A binder for this site on a DUF4864 domain-containing protein from Alphaproteobacteria had to satisfy mixed chemistry. Greasy methionines and aromatic rings, which favor burial, lay close to charged side chains, which need water or a polar partner, and to glycines, which offer only backbone. The binder was a nanobody. All structures and binding outcomes described here are computational predictions, not measurements.

Target sequence: MKISLRPIALALALALAQPAAAGDAEDIQAVIGAQIRAFQADDWAQAFTFASPMIQNMFRTPDGFGRMVRGGYPMVWRPARVEAGALEEGPAGPVQIMYFETADGARYVAAYEMLMVDGAWRINGVHIRKAPDATV

Starting nanobody: EVQLQASGGGLVQPGGSLRLSCAASGIPVDRLVMSWYRQAPGKQREVVATIFRDGSTDYQDSVEGRFTISRDMAKNTVYLQMNSLKPEDTAVYFCNAIRVDGGFDQYWGQGTQVTVSS

Backbone model:
């Protein structure tokens, strides 16, 4: 005897455990957090390991990567506060929203494009925009 | 709105020199991380030289000492001076820019052919 409602219920359970939500948010946030800790320690060798192969090829070396981060992304290099937001689906894979605040109170919204490489999450792109001041 | 126009390719004998130009519009070049890439037939595209926002530079080992990346703020242009050219430098060269102060937006110029041949 086949009960059609049970297979449908199992499919709904799979929908609630979306691939991006099956522990992926915790794993992705751990990778991003580890890279931010490496930035704060100026450990560019460690920070570079979390970048995707595309980004590694683009900057060639940990030193080159570090120069890009310090010159273009001071809000992720020396944040005063960091919070994780939603994990979303993007055209090329999961996108982890991150919020940064700098010591002068400026706030930023960052979209981290994530890529799974050999069983590990890698950062494949970051798009950052300034957010309105907290008083609004 | 950022646009890159690459030029300066051509045919040159081994040991010769060429200068590639990449004119940028839409943003000052000192707001960008700019690179030259090259792609030889049957090879992957590879980065050759990069100039960072602070003016510091980085080179692929095979070209260091022979190639120089520089920028001209008045012309909003990045150059690749290529000296002591070898047949293995033959490739299509592309300029690339990354806007890092408001996002990680990447822009490519059209390729320009460099051929080093007797």
């Amino acid at each position: 005897m086949k009960i059609s409602l049970r297979p449908i219920a199992l499919a709904l359970a799979l929908a609630l455990a979306q691939p991006a939500a099956a522990g992926d948010a915790e794993d992705i946030q751990a990778v991003i957090g580890a890279q931010i800790r490496a930035f704060q320690a100026d450990d560019w060798a460690q920070a570079f390991t979390f970048a995707s192969p595309m980004i590694q090829n683009m900057f060639r070396t940990p030193d080159g990567f570090g120069r890009m981060v310090r010159g273009g992304y001071p809000m992720v290099w020396r944040p005063a506060r960091v919070e994780a937001g939603a994990l979303e689906e993007g055209p090329a894979g999961p996108v982890q929203i991150m919020y940064f605040e700098t010591a002068d109170g400026a706030r930023y919204v960052a979209a981290y494009e994530m890529l799974m490489v050999d069983g590990a999450w890698r950062i494949n792109g970051v798009h950052i925009r300034k957010a309105p001041d907290a008083t609004v | 709105e950022v646009q890159l126009q690459a030029s300066g390719g051509g045919l040159v004998q081994p040991g010769g020199s060429l200068r590639l130009s990449c004119a940028a519009s839409g943003i000052p070049v000192d707001r960008l991380v700019m690179s030259w890439y090259r792609q030889a037939p049957g090879k992957q595209r590879e980065v050759v030289a990069t100039i960072f926002r602070d003016g510091s530079t980085d080179y692929q080992d095979s070209v260091e000492g022979r190639f120089t990346i520089s920028r001209d703020m008045a012309k909003n242009t990045v150059y690749l001076q290529m000296n002591s050219l070898k047949p293995e430098d033959t490739a299509v060269y592309f300029c690339n820019a990354i806007r890092v102060d408001g996002g990680f937006d990447q822009y490519w110029g059209q390729g320009t052919q460099v051929t080093v041949s007797s």

Numbering runs sequentially along each chain and follows no antibody scheme. Each trial made replacements in the parent, the best design up to that point. The first parent was the starting nanobody, which could not be placed reliably on the target.

## Trial 1: S56→G + D101→N

These replacements removed a hydroxyl-bearing side chain from CDR2 and a negative charge from CDR3. Neither original residue had known contacts. The variant ranked worse and was dropped. It too lacked a dependable pose, leaving no structural explanation.

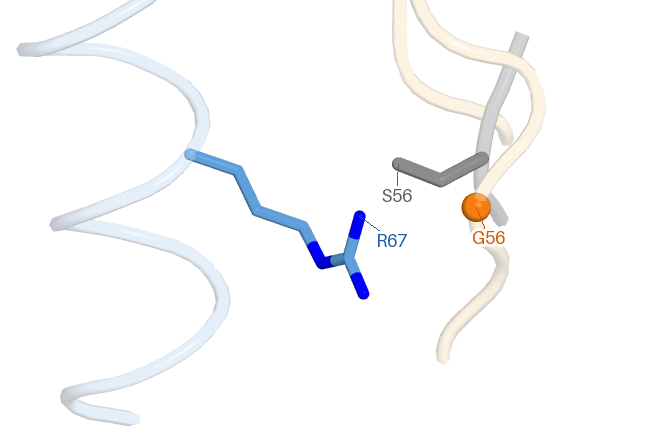
S56→G near target R67, with the old side chain in gray, the new one in orange and target residues in blue. In every panel, a dashed line is a polar contact in that particular model; the description keeps to bonds found in a majority of the models.

## Trial 2: V100→M

In CDR3, a short, branched valine with no assignable contacts became a longer, flexible methionine. The design came out behind in the prediction and was set aside. Its position on the target remained uncertain, as did the reason.

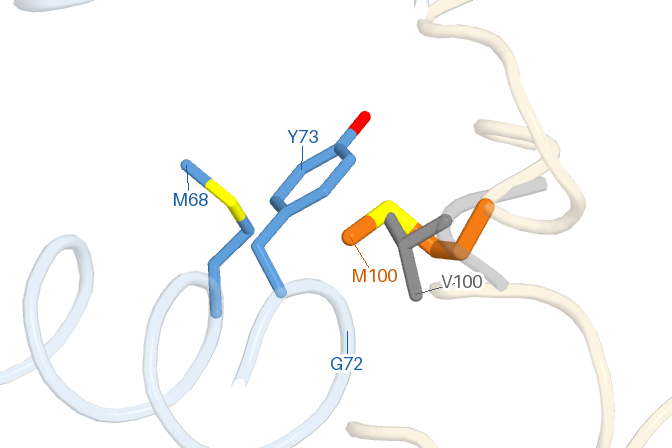
V100→M with target M68, G72 and Y73.

## Trial 3: V33→I + F104→I

Isoleucine replaced both a smaller valine in CDR1 and an aromatic ring in CDR3, neither of which had established partners. This variant ranked higher and became the parent.

A credible pose emerged, with binder I33 against target M68 and binder I104 against target M58 and F59. Aliphatic side chains plausibly suited this nonpolar patch, although the contribution of each replacement could not be separated.

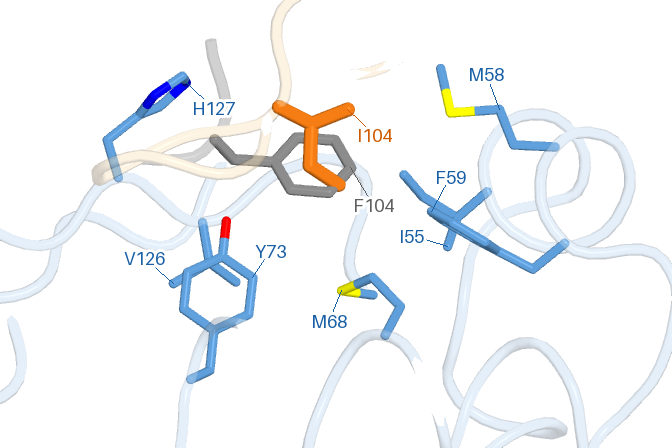
F104→I with target residues including M58, F59, M68 and Y73.

## Trial 4: R53→I

Binder R53, in CDR2, only grazed target G71 and G72 before its exchange for isoleucine. The ranking was essentially unchanged, and the parent was kept. I53 found no lasting partner, and binder Q106 lost its contact with target M58. Neither interaction seemed to contribute much at this stage.

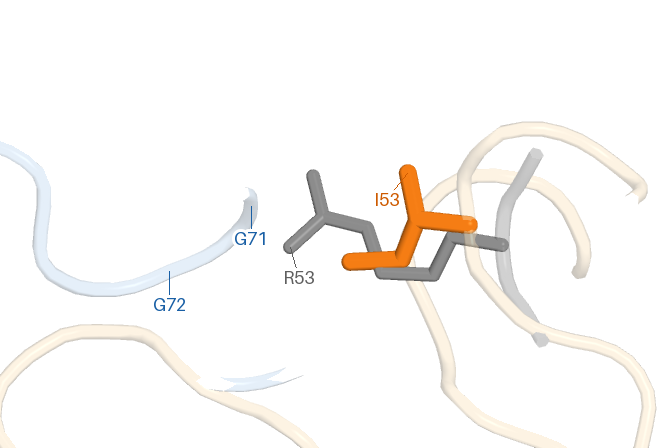
R53→I beside target G71 and G72.

## Trial 5: I98→L + D105→K

Within CDR3, I98, which rested on target M58 and F59, became its isomer leucine, while D105, which had no persistent contact, reversed its charge. The pair was predicted to bind far better and was carried forward.

The contacts did not explain the gain. L98 lay against target F59, K105 had no regular partner, and binder Q106 left target M58. Leucine's different branching or the altered charge may have helped, but neither was tested alone.

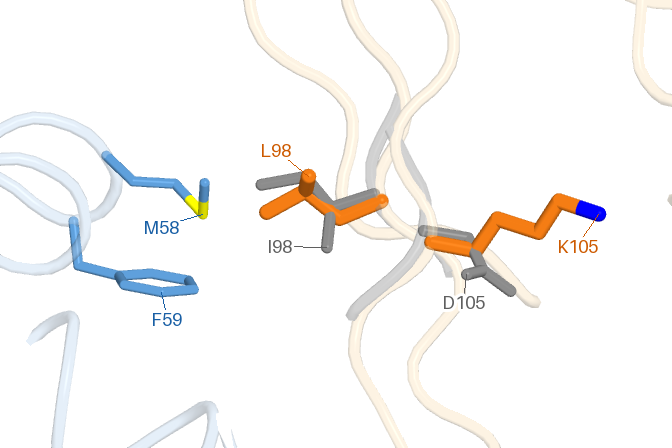
I98→L + D105→K with target M58 and F59.

## Trial 6: F52→D

The ring of F52, in CDR2, lay against target G64 and R67, and aspartate took its place. The design ranked far lower and was discarded. No reliable pose remained. Although aspartate can pair with arginine, this position probably needed a broad nonpolar face to cover the helix at its glycine and lie along the arginine side chain.

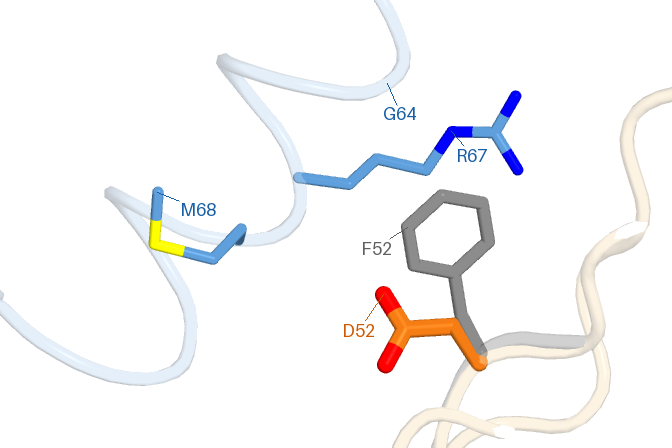
F52→D laid onto the parent's pose, with target G64, R67 and M68.

## Trial 7: V100→S

Binder V100 by now nestled against target G72 and Y73, and this trial substituted the smaller, polar serine. The variant came out far behind in the prediction, so valine stayed. The pose became uncertain, probably because serine offered too little nonpolar surface to the tyrosine. Methionine had also ranked worse, though in an unplaced parent, hinting that shape mattered as well as greasiness.

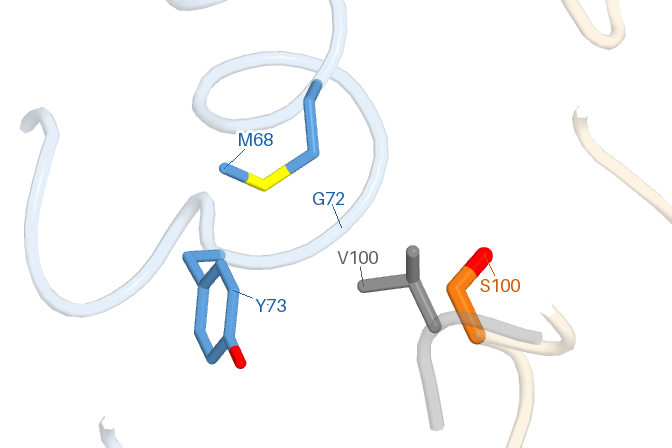
V100→S laid onto the parent's pose, with target M68, G72 and Y73.

## Trial 8: D101→N

This CDR3 replacement, previously paired with S56→G, was now made alone. The aspartate had no consistent contact with the target. The asparagine variant ranked better and took over as parent.

N101 itself only brushed target G72, but its neighbors gained hydrogen bonds: binder G102 to target G72, backbone to backbone, and the backbone of binder G103 to target Y73. Binder I104 lost contact with target M68. Removing the charge may have let the loop settle closer. Trial 1, with another parent and an accompanying replacement, had been a poor guide to this change.

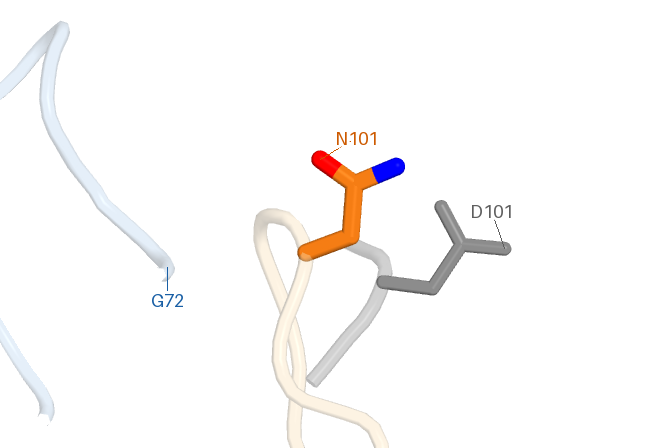
D101→N beside target G72.

## Trial 9: I33→F + V100→L

Both replacements enlarged hydrophobic side chains. I33 in CDR1 touched target M68, and V100 in CDR3 touched target M68, G72 and Y73. Predicted binding was far worse, and the pair was rejected. The nanobody could no longer be placed with confidence. Crowding around the shared methionine was a plausible cause, but either replacement could have been responsible.

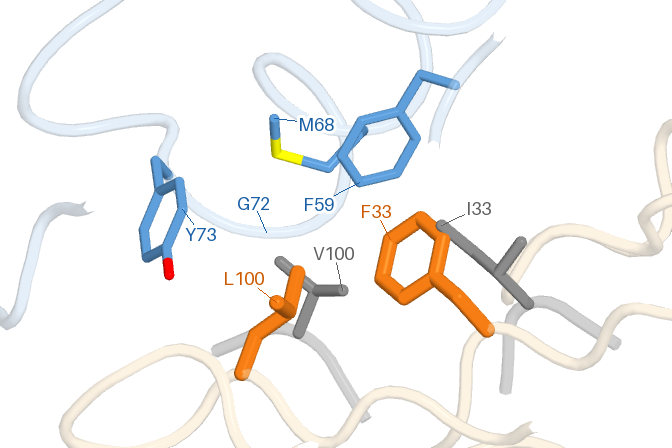
I33→F + V100→L with target F59, M68, G72 and Y73.

## Trial 10: R99→Y

Tyrosine replaced a CDR3 arginine that made no sustained contact with the target. The variant ranked level with the parent and was not adopted. Y99 also went without a partner, suggesting that this side chain lay outside the interface despite its closely engaged neighbors.

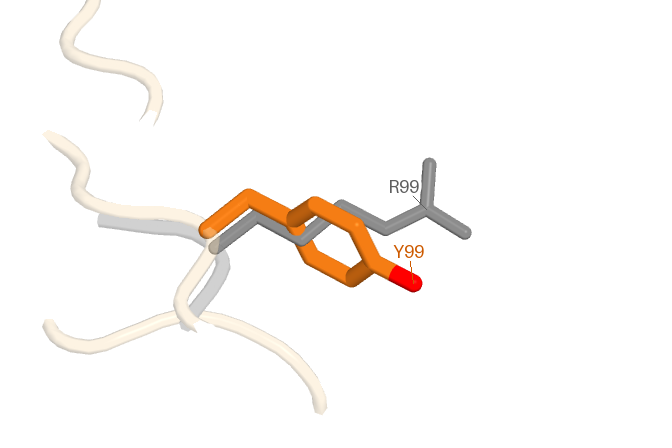
R99→Y, with no target residue close enough to be drawn.

## Trial 11: D30→S

D30, in CDR1, had no regular target partner, and serine removed its charge. The prediction hardly moved, leaving the parent in place. S30 was equally unengaged. Removing a negative charge was thus no general recipe, and the benefit at position 101 had probably been local.

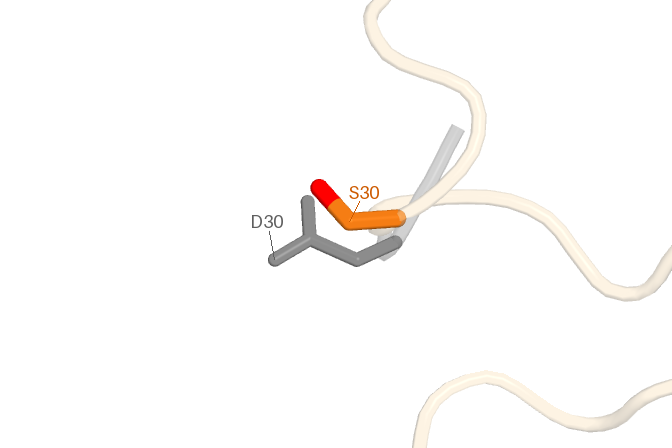
D30→S, with no target residue near enough to appear.

## Trial 12: G102→W

Binder G102, in CDR3, formed backbone-to-backbone hydrogen bonds with target G72 and I128. Tryptophan put the largest side chain where there had been none. This design ranked far worse and was abandoned.

W102 leaned on target R129, but the glycine's hydrogen bonds were gone. Binder V100 gained a backbone hydrogen bond to target Y73 while losing its packing against G72. Glycine's small size and conformational freedom had probably allowed a close backbone approach that the new contacts could not make up for.

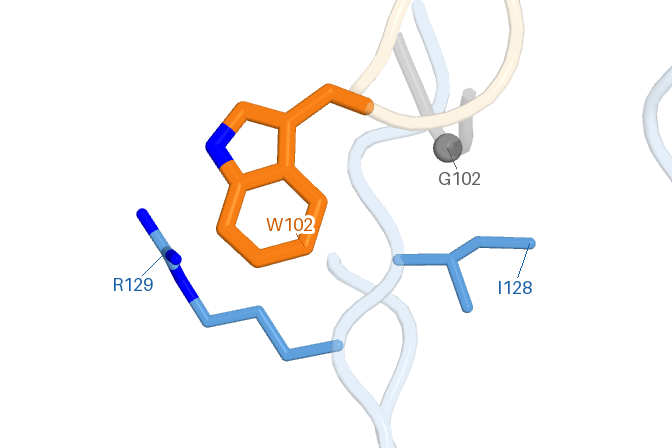
G102→W with target I128 and R129, the old binder laid onto the new pose.

## Trial 13: F52→T + D54→E

In CDR2, threonine replaced the ring that covered target G64 and R67, and glutamate lengthened an aspartate that lightly touched R67. The variant came out far behind in the prediction, which left the parent standing. It had no trustworthy pose. Loss of the ring was the likelier cause, given trial 6, although D54→E was never tested separately.

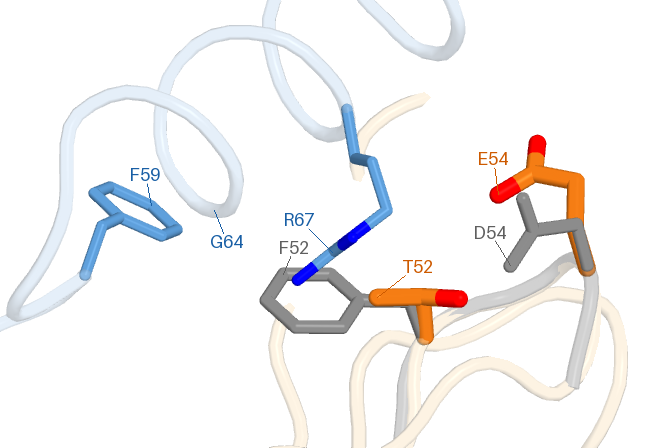
F52→T + D54→E laid onto the parent's pose, with target F59, G64 and R67.

## Trial 14: S56→H

Binder S56, in CDR2, touched target R67 and hydrogen-bonded to it. With histidine there, the design was predicted to bind better and became the new parent.

H56 still lay against R67 but hydrogen-bonded to target D63, while binder D54 gained a salt bridge with R67. Histidine's polar ring probably reached a partner that serine could not, and may have freed the arginine to pair with the aspartate.

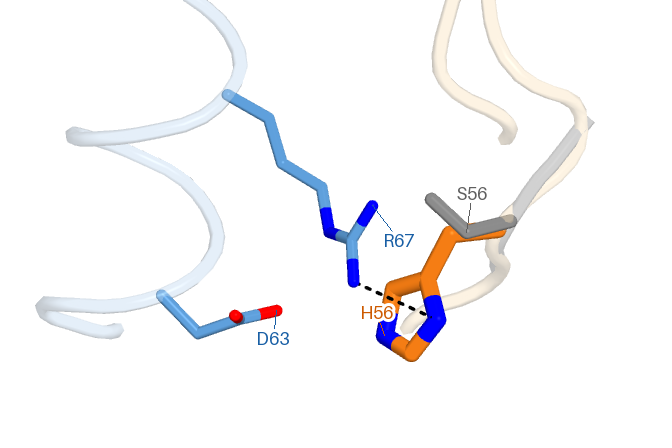
S56→H with target D63 and R67.

## Trial 15: F52→Y + I104→W

A hydroxyl was added to the CDR2 ring lying on target G64 and R67, and tryptophan replaced the CDR3 isoleucine touching target F59. The combination ranked lower and was not retained.

Yet both residues reached further. Y52 added target F59, and W104 contacted target M58, F59, M68, Y73 and H127, while binder L98 lost M58. The wider contact may have come with crowding or an unfavorably buried hydroxyl, but the contacts alone did not identify the cause.

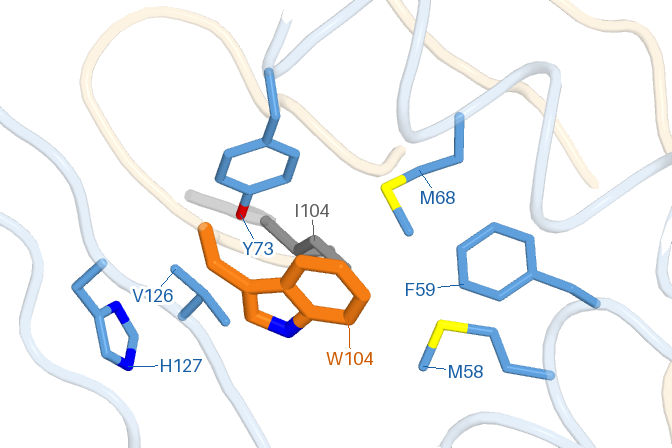
I104→W with target residues including M58, F59, M68, Y73 and H127.

## Trial 16: D58→I

Binder D58, in CDR2, formed a salt bridge with target R60 before its replacement by uncharged isoleucine. The variant ranked far lower, and aspartate was kept. No dependable pose survived, suggesting that the charge pair helped to anchor the nanobody.

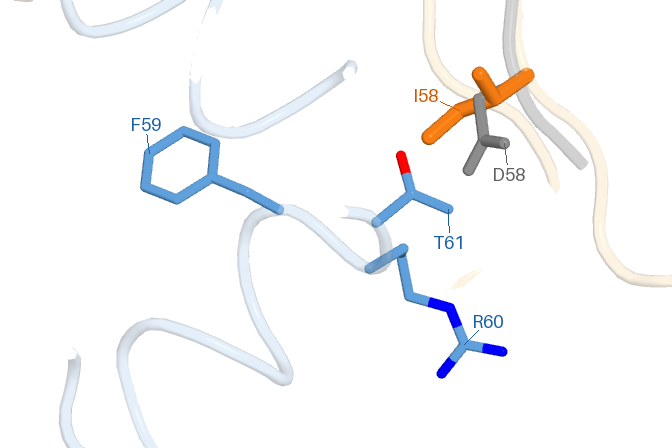
D58→I laid onto the parent's pose, with target F59, R60 and T61.

## What the target favored

The best design came from trial 14 and carried V33→I + S56→H + I98→L + D101→N + F104→I + D105→K. It ranked far better than the start and had a confidently predicted interface.

Final nanobody: EVQLQASGGGLVQPGGSLRLSCAASGIPVDRLIMSWYRQAPGKQREVVATIFRDGHTDYQDSVEGRFTISRDMAKNTVYLQMNSLKPEDTAVYFCNALRVNGGIKQYWGQGTQVTVSS

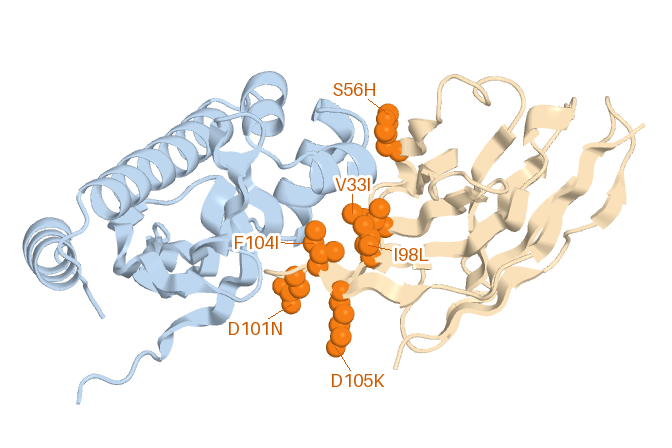
The final complex, with the target in pale blue, the binder in pale orange and side chains that differ from the start as orange spheres.

The predictions favored moderately sized aliphatic side chains over the target's nonpolar patch: binder I33 on M68, L98 on M58 and F59, I104 on F59, and V100 on M68, G72 and Y73. In CDR3, they favored neutral asparagine at 101 and glycine at 102, with the backbones of binder G102 and G103 hydrogen-bonding to target G72, I128 and Y73.

In CDR2, they favored phenylalanine at 52 over target G64 and R67, and polar partners for the target's charges: binder H56 for D63, D54 for R67 and D58 for R60. Framework V47 and the backbone of binder Y59 also met target R60, though neither was varied. Binder positions 30, 53 and 99 tolerated the replacements tried.

The predictions argued against small polar residues at binder positions 52 and 100, bulk at 102, and loss of the acid at 58. Enlarging the final design's side chains around the nonpolar patch was also disfavored in every combination tried, even when it brought more of the target into contact.